The target is a bacterial protein annotated as DNA polymerase III subunit beta, possibly a single domain of it. The site combines helices, strands and loops, and presents both hydrophobic and charged side chains.

Target sequence: MRAEIATRRDEIAELCRRHGVARLEIFGSAARGTDFDPATSDADFLVEFDPSREHMTFKELFAFENALAAALGREVDVLSDLPKNKYLLASINECREIVYEA

The starting binder is an antibody Fv: VH: QVQLVQSGAEVKKPGSSVKVSCKASGYNFSSGYISWVRQAPGQGLEWMGRIKPKLGYANYAQKFQGRVTITADKSTSTAYMELSSLRSEDTAVYYCARPGEGHEMKDGLDYWGQGTTVTVSS VL: QSVLTQPPSASGTPGQRVTISCSGSSSNIGVDYVNWYQQLPGTAPKLLIYDDNKRPRGVPDRFSGSKSGTSASLAISGLQSEDEADYYCAALVSISRDMVFGGGIKLTVL

This is the structural model for those sequences.
């Protein structure tokens, strides 16, 4: 995990609690750390919302994504579902790392 | 300046497949989603699915699960929709479309391709 | 059957105000934003309203959107002959994030 992300874990954890996030994982170049460009790379996340809140809306997902982008000072992509494409899924599973867990 | 230019009309037989292309220009192709929407003659709009080109991550409407594949080629800035096991009711105009720039328009399809007519007849 | 329900047609005369309705549920319109699309004959759809009531650049302010509970409305004031088109509401389903369209409503300007 890139230091630009790892040093913000406490702030990320506060956002996760505020937005009802049960689990947040980072993947992609920000998780690998070897092919991440600090100037241009996005940070990619997998989110699981609190299962007792089964009615998480698209508006709430975007609010969390925007808050996370502001906290990290970069564009982020937040996925709420794992992809069905087996090659993309395998790539994500090779590099995914827990940032927050309730 | 955003443009979505689709491949030409196609005539197909039942049981075959069709692959429609959508070449994007005037924006960062890896940014955001591209959706595919179809419209049968005299009918309404029907969302088929979308892809996030950066990741190759696609979602499909349940009606099309197992028959539709949406892909993206970042090197050519082109998205593709392939529909298999074609039936006469798949005769439609197929559109690619994407949201406008900015956080507030993430689900509003502001840019549309010109449409691709696919005719399925025996 | 469309997840979002619209009447099949509406009509008005030039200069009048027309309201076009869209009915959904607590799993879409009730908890997420509504978009509206205009489709002129033989053309691709055009985004008319996003996020319930916002207009893209170039859309006249005589088009307005509103939402109450699980229903949404598009109002067209000062109706013009060029407003004769099909109008679709659209929303995301909160669980699947699938986009769904209403069945469309044909607006005739008399």
């Amino acid at each position: 995990m890139r230091a630009e992300i790892a040093t913000r874990r406490d702030e990320i954890a506060e956002l996760c609690r505020r937005h009802g996030v049960a689990r947040l994982e980072i993947f992609g170049s920000a998780a690998r750390g070897t092919d991440f460009d600090p100037a241009t790379s996005d940070a990619d996340f997998l989110v699981e919302f609190d299962p007792s809140r089964e009615h998480m809306t698209f508006k709430e997902l975007f609010a969390f994504e925007n808050a996370l982008a502001a906290a990290l000072g970069r564009e982020v992509d937040v996925l709420s579902d794992l992809p069905k494409n087996k090659y993309l899924l395998a790539s994500i599973n090779e590099c995914r790392e827990i940032v927050y867990e309730a | 300046q955003v443009q979505l230019v689709q491949s030409g009309a196609e005539v197909k037989k039942p049981g075959s497949s069709v692959k429609v292309s959508c070449k994007a220009s005037g924006y960062n192709f890896s940014s955001g989603y591209i959706s595919w929407v179809r419209q049968a003659p005299g009918q309404g709009l029907e969302w088929m699915g979308r892809i996030k080109p950066k990741l190759g991550y696609a979602n499909y409407a349940q009606k099309f699960q197992g028959r539709v594949t949406i892909t993206a080629d970042k090197s050519t800035s082109t998205a593709y929709m392939e529909l298999s096991s074609l039936r006469s009711e798949d005769t439609a105009v197929y559109y690619c479309a994407r949201p406008g720039e900015g956080h507030e328009m993430k689900d509003g399809l502001d840019y549309w391709g010109q449409g691709t007519t696919v005719t399925v007849s025996s | 059957q469309s997840v979002l329900t619209q009447p099949p047609s509406a009509s008005g005369t030039p200069g009048q105000r027309v309201t076009i309705s869209c009915s959904g549920s607590s799993s879409n319109i009730g908890v997420d934003y509504v978009n509206w699309y205009q489709q002129l004959p033989g053309t691709a759809p055009k985004l008319l309203i996003y996020d319930d009531n916002k207009r893209p650049r170039g859309v006249p302010d005589r088009f307005s959107g509103s939402k109450s509970g699980t229903s949404a409305s598009l109002a067209i004031s000062g109706l013009q002959s060029e407003d004769e088109a099909d109008y679709y509401c659209a929303a995301l389903v909160s669980i699947s994030r699938d986009m769904v369209f209403g069945g469309g409503i044909k607006l005739t300007v008399l």

Binder residues carry H: for the heavy chain or L: for the light chain, and target residues have no prefix. Numbering is sequential along each chain and follows no antibody scheme. Every structure and every effect on binding is a computational judgment, drawn from a model's assessment of the interface, and none is measured. Each trial alters the incumbent, the best design so far, and is compared with it.

Trial 1 makes the change L:D32E in CDR-L1. The starting design cannot be placed reliably on the target, so the aspartate's contacts are unknown. Predicted affinity rises sharply, and the variant becomes the incumbent. The glutamate lies against T57 and F58 and hydrogen bonds to the backbone of F58 and K59, where a helix begins. Exposed amides at the start of a helix suit a carboxylate, and the extra methylene probably supplies the reach.

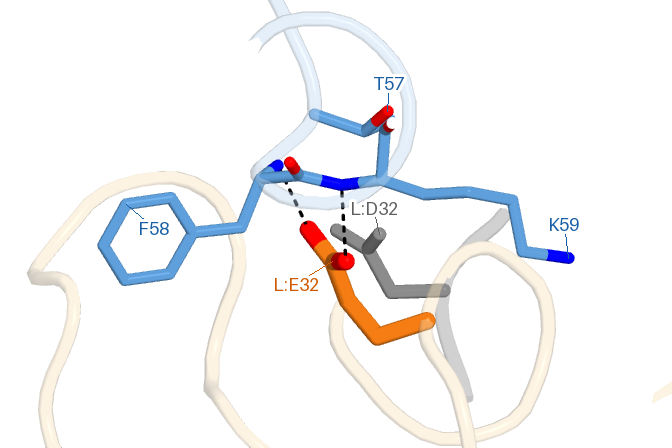
L:D32E beside T57, F58 and K59, with the old side chain gray, the new one orange and target residues blue. The close-ups each come from a single predicted structure, whose polar contacts are dashed; a bond that most other predictions lack is treated as absent in the text.

Trial 2 tests H:Y57L in CDR-H2, where the tyrosine rests on L79 and P83. Computed binding holds level, and the incumbent stays. Leucine only grazes those two residues, while H:L55 gains contact with L88. The neighbor may make up for the hydrophobic contact lost with the ring.

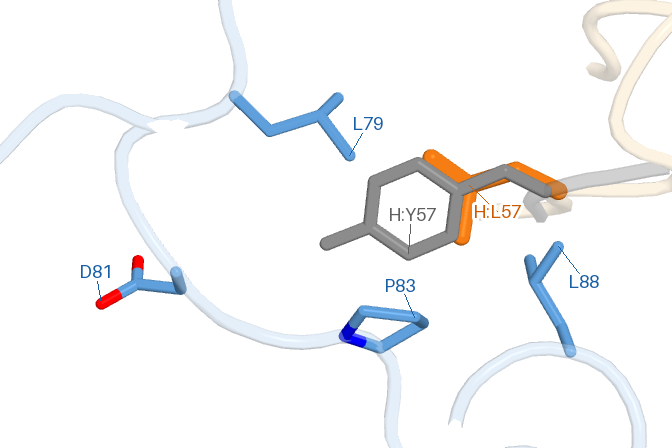
H:Y57L with target residues L79, D81, P83 and L88.

Trial 3, H:S30N, replaces a CDR-H1 serine that has no consistent contact with the target. The variant ranks about the same and is set aside. Asparagine brushes D42, and H:L55 again meets L88. The position seems too peripheral for a small polar substitution to matter.

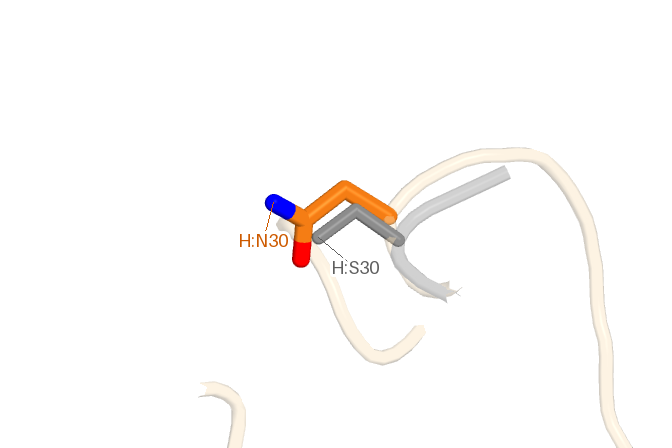
H:S30N, with no target residue near enough to draw.

In trial 4, H:S31R replaces the next serine, which hydrogen bonds to E75. The change is predicted to be tolerated, but is not kept. Arginine lies along D42 and E75, forming a salt bridge with D42 and a hydrogen bond to the T40 backbone, while L:S94 loses contact with T57. That loss and the cost of immobilizing a long side chain may cancel the gains.

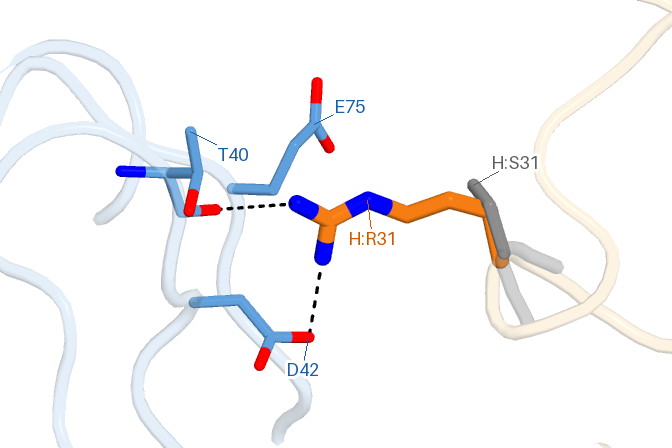
H:S31R with target residues T40, D42 and E75.

Trial 5 returns to CDR-L1 with L:V31I, at a valine that sits against T57. Computed binding goes down, so valine stays. Isoleucine still touches T57, and a backbone hydrogen bond appears between H:E104 and N66. These contacts do not explain the decline, though the added methyl group may fit awkwardly next to L:E32.

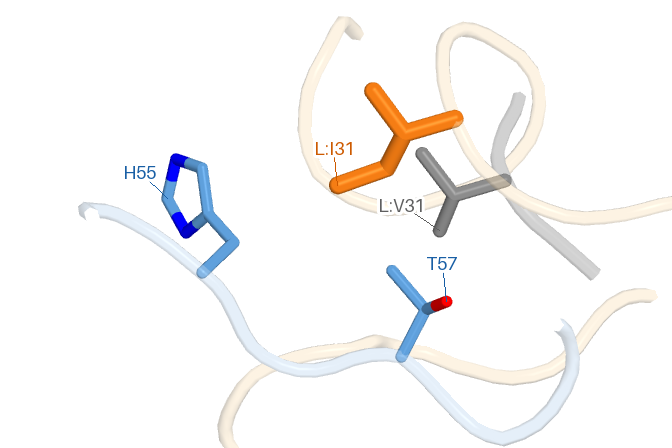
L:V31I with target residues H55 and T57.

Trial 6 reverses a charge in CDR-H3 with H:E101R, at a glutamate with no lasting target partner. Predicted affinity is essentially unchanged, and the incumbent stands. Arginine finds no partner either, although H:L55 picks up L88. Charge at this position probably has little influence on the interface.

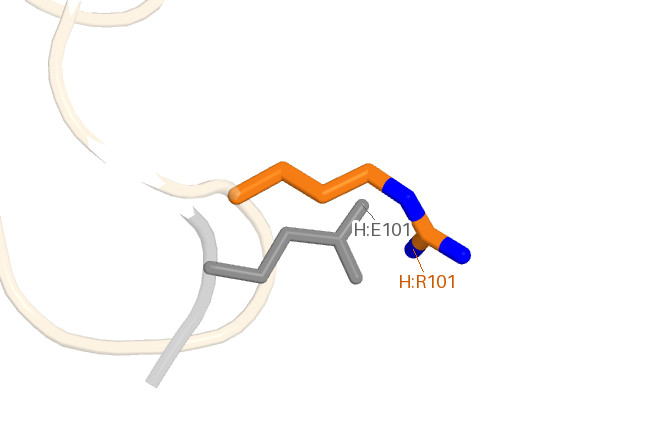
H:E101R, with no target residue within drawing range.

Trial 7 introduces H:M105P in the same loop, where the methionine has no stable target contact in the incumbent. The variant ranks lower and is dropped. Proline settles against F62 and H:K54 against D42, so added contacts alone are a poor guide. Proline restricts the backbone and removes an amide hydrogen, which may disfavor the loop's preferred shape.

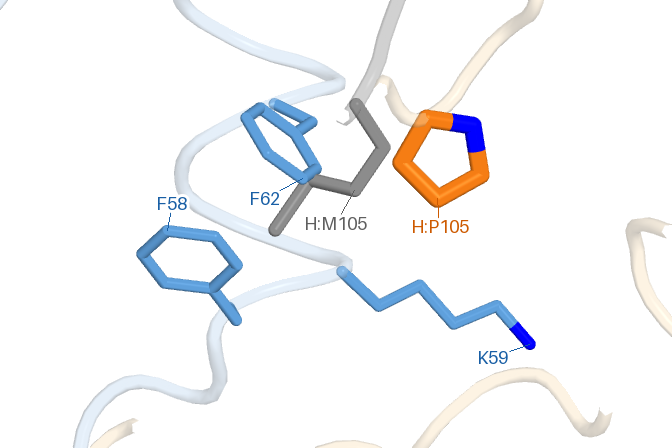
H:M105P with target residues F58, K59 and F62.

Trial 8 makes L:I95Y in CDR-L3, where isoleucine lightly touches H55. Computed binding stays about where it was, and isoleucine is retained. Tyrosine makes no persistent contact, but H:K54 now lies against D42 and hydrogen bonds to its backbone, and H:L55 meets L88. The light touch on H55 appears to be dispensable.

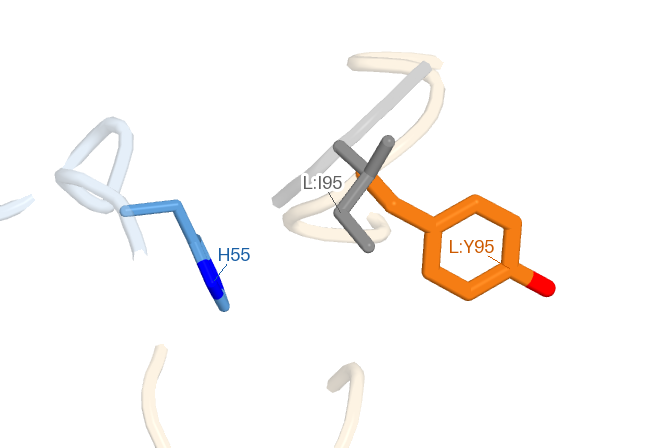
L:I95Y with target residue H55.

Trial 9, L:V31Q, puts a polar side chain in place of the valine against T57. The variant ranks level with the incumbent and is not carried forward. Glutamine keeps the T57 contact and hydrogen bonds to H55. Elsewhere H:L55 gains L88 and H:D107 gains F62, while L:S94 loses T57. The new hydrogen bond may do little more than replace one with water.

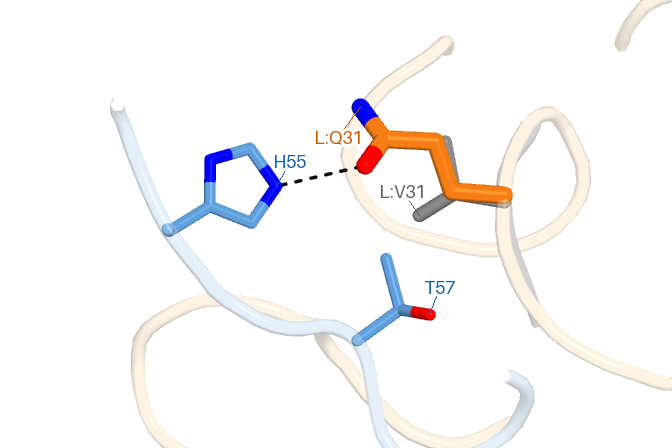
L:V31Q with target residues H55 and T57.

In trial 10, L:Y33D replaces a CDR-L1 tyrosine that lies against K59. Predicted affinity falls, and tyrosine stays. Aspartate keeps the contact and forms a salt bridge with K59, and L:K67 no longer sits close to that like charge. H:K52 and H:K54 also gain packing against D77 and D42, respectively. Despite the better charge pairing, a ring covering the lysine's hydrocarbon stem is plausibly worth more than an exposed salt bridge.

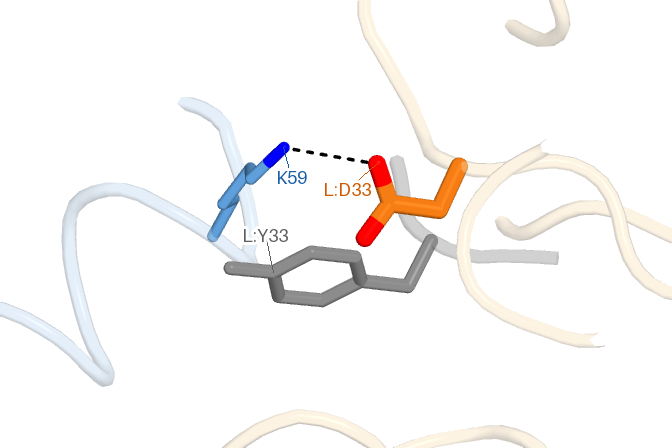
L:Y33D with target residue K59.

Trial 11 tests L:V93D, at a CDR-L3 valine with no consistent target contact. Computed binding goes up by a wide margin, making L:D32E + L:V93D the incumbent. Aspartate only skims F58, while H:K54 gains contact with D42 and H:M105 with K59. So little direct contact suggests an indirect effect, perhaps on the shape of CDR-L3 or its fit with neighboring loops.

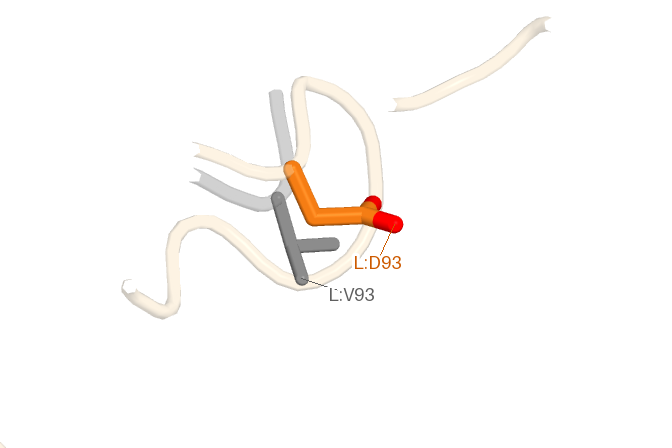
L:V93D, with no target residue close enough to show.

Trial 12, H:H103N, alters a CDR-H3 histidine that does not steadily engage the target. The change is predicted to be neutral and is left out. Asparagine is equally unengaged, so this side chain likely contributes little to the interface.

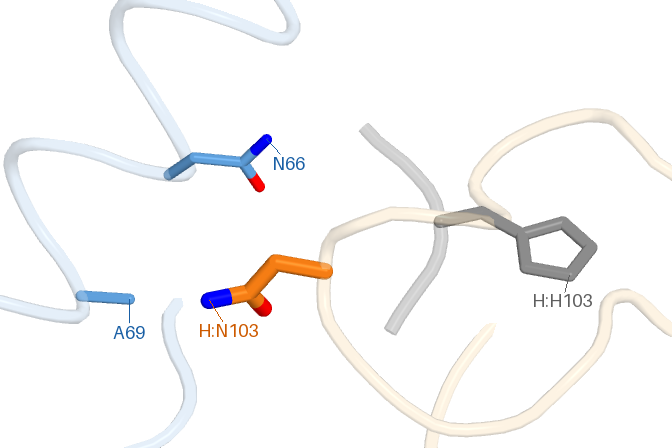
H:H103N with N66 and A69, the old binder overlaid on the new pose.

Trial 13 makes L:V31L at the valine touching T57. Predicted affinity holds steady, and valine remains. Leucine makes the same contact. Leucine and glutamine are both tolerated where isoleucine is not, so the difficulty may be extra bulk on a side chain branched next to the backbone, although leucine is tested on a different incumbent.

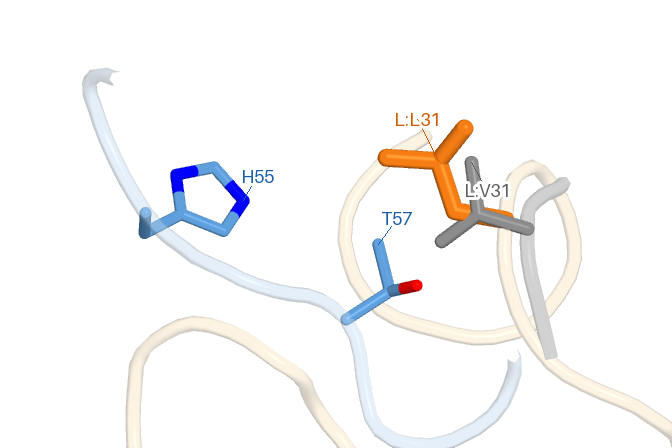
L:V31L with target residues H55 and T57.

Trial 14 introduces H:E104Y in CDR-H3, where the glutamate is linked to N66 by a backbone hydrogen bond. The variant ranks about the same and is not adopted. Tyrosine has only glancing contact with N66. H:K106 gains a hydrogen bond to N66 and L:L92 meets F62, but H:M105 loses F58, K59 and F62. The interface seems to trade one set of contacts for another of similar value.

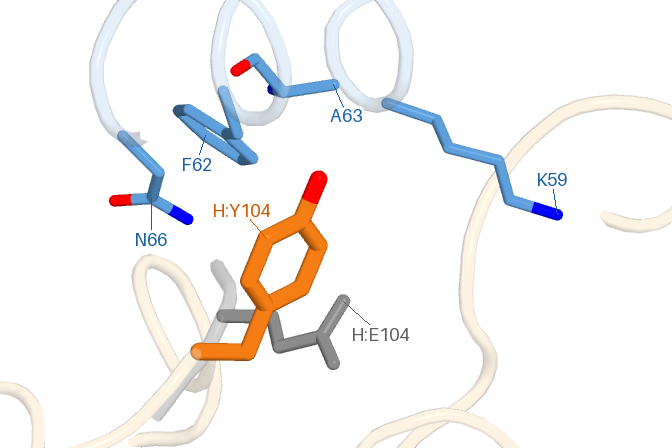
H:E104Y with target residues K59, F62, A63 and N66.

Trial 15, L:D93T, replaces the aspartate that skims F58. The change is predicted to be severely damaging, so aspartate stays. Threonine has no stable target contact. H:M105 loses F58 and K59, and L:R97 loses its hydrogen bond to the M56 backbone, although H:S31 gains one to E75. Threonine, like the earlier valine, is uncharged and beta-branched, which suggests that aspartate's charge or shape helps organize the surrounding loops.

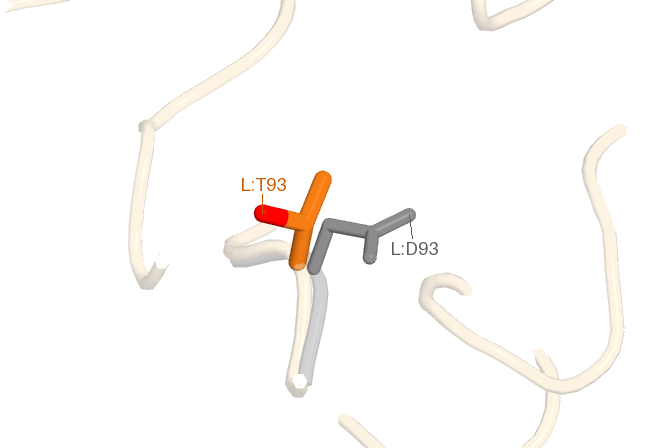
L:D93T, with no target residue near enough to draw.

Trial 16 makes H:K52L in CDR-H2, where lysine forms a salt bridge with D77 and rests against L79. Predicted affinity rises, and the variant becomes the incumbent. Leucine lies against D77 with no charge pairing. It may fill the space without the cost of stripping water from a lysine, while nearby H:K54 offers D77 a positive partner.

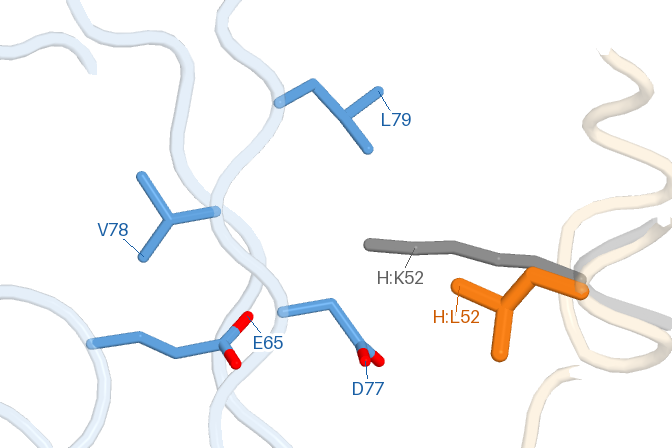
H:K52L with target residues E65, D77, V78 and L79.

The best design overall is L:D32E + L:V93D + H:K52L. It ranks far higher than the start, and its interface is predicted with confidence.

Final sequence: VH: QVQLVQSGAEVKKPGSSVKVSCKASGYNFSSGYISWVRQAPGQGLEWMGRILPKLGYANYAQKFQGRVTITADKSTSTAYMELSSLRSEDTAVYYCARPGEGHEMKDGLDYWGQGTTVTVSS VL: QSVLTQPPSASGTPGQRVTISCSGSSSNIGVEYVNWYQQLPGTAPKLLIYDDNKRPRGVPDRFSGSKSGTSASLAISGLQSEDEADYYCAALDSISRDMVFGGGIKLTVL

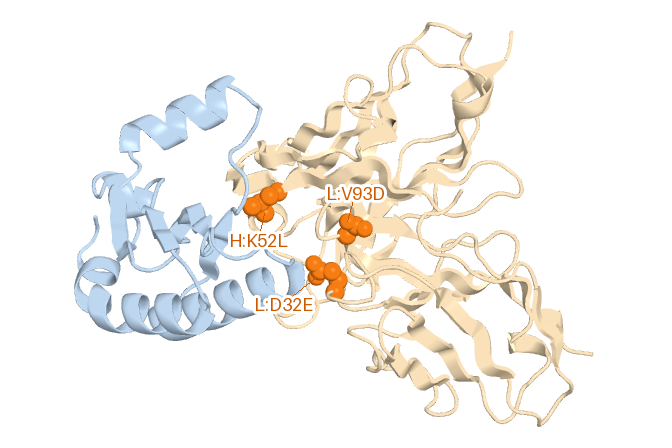
The whole final complex, with the target pale blue, the binder pale orange and side chains that differ from the start as orange spheres.

Against this target, the predictions favor a binder that holds both the helix beginning at F58 and the surface around D77 and L79. At the helix, they favor glutamate at L:32, long enough to reach the backbone, an aromatic ring at L:33 against K59, and aspartate at L:93, probably as support for the loops. L:L92 covers F58 and F62, H:K106 pairs with E65 and N66, and L:R97 bonds to M56, S80 and D81.

On the other surface, the modelled interface places a positive charge, H:K54, among D42, D44 and D77, with leucine preferred to lysine at H:52. Hydrophobic side chains at H:55 and H:57 cover F27, L79, P83 and L88. The changes tried at H:30, H:31, H:101, H:103, H:104 and L:95 make little predicted difference.

The predictions argue against aspartate at L:32 or L:33, valine or threonine at L:93, isoleucine at L:31 and proline at H:105. They also give little reason to add a salt bridge for its own sake, since reach, packing and loop shape appear to count for more at this site.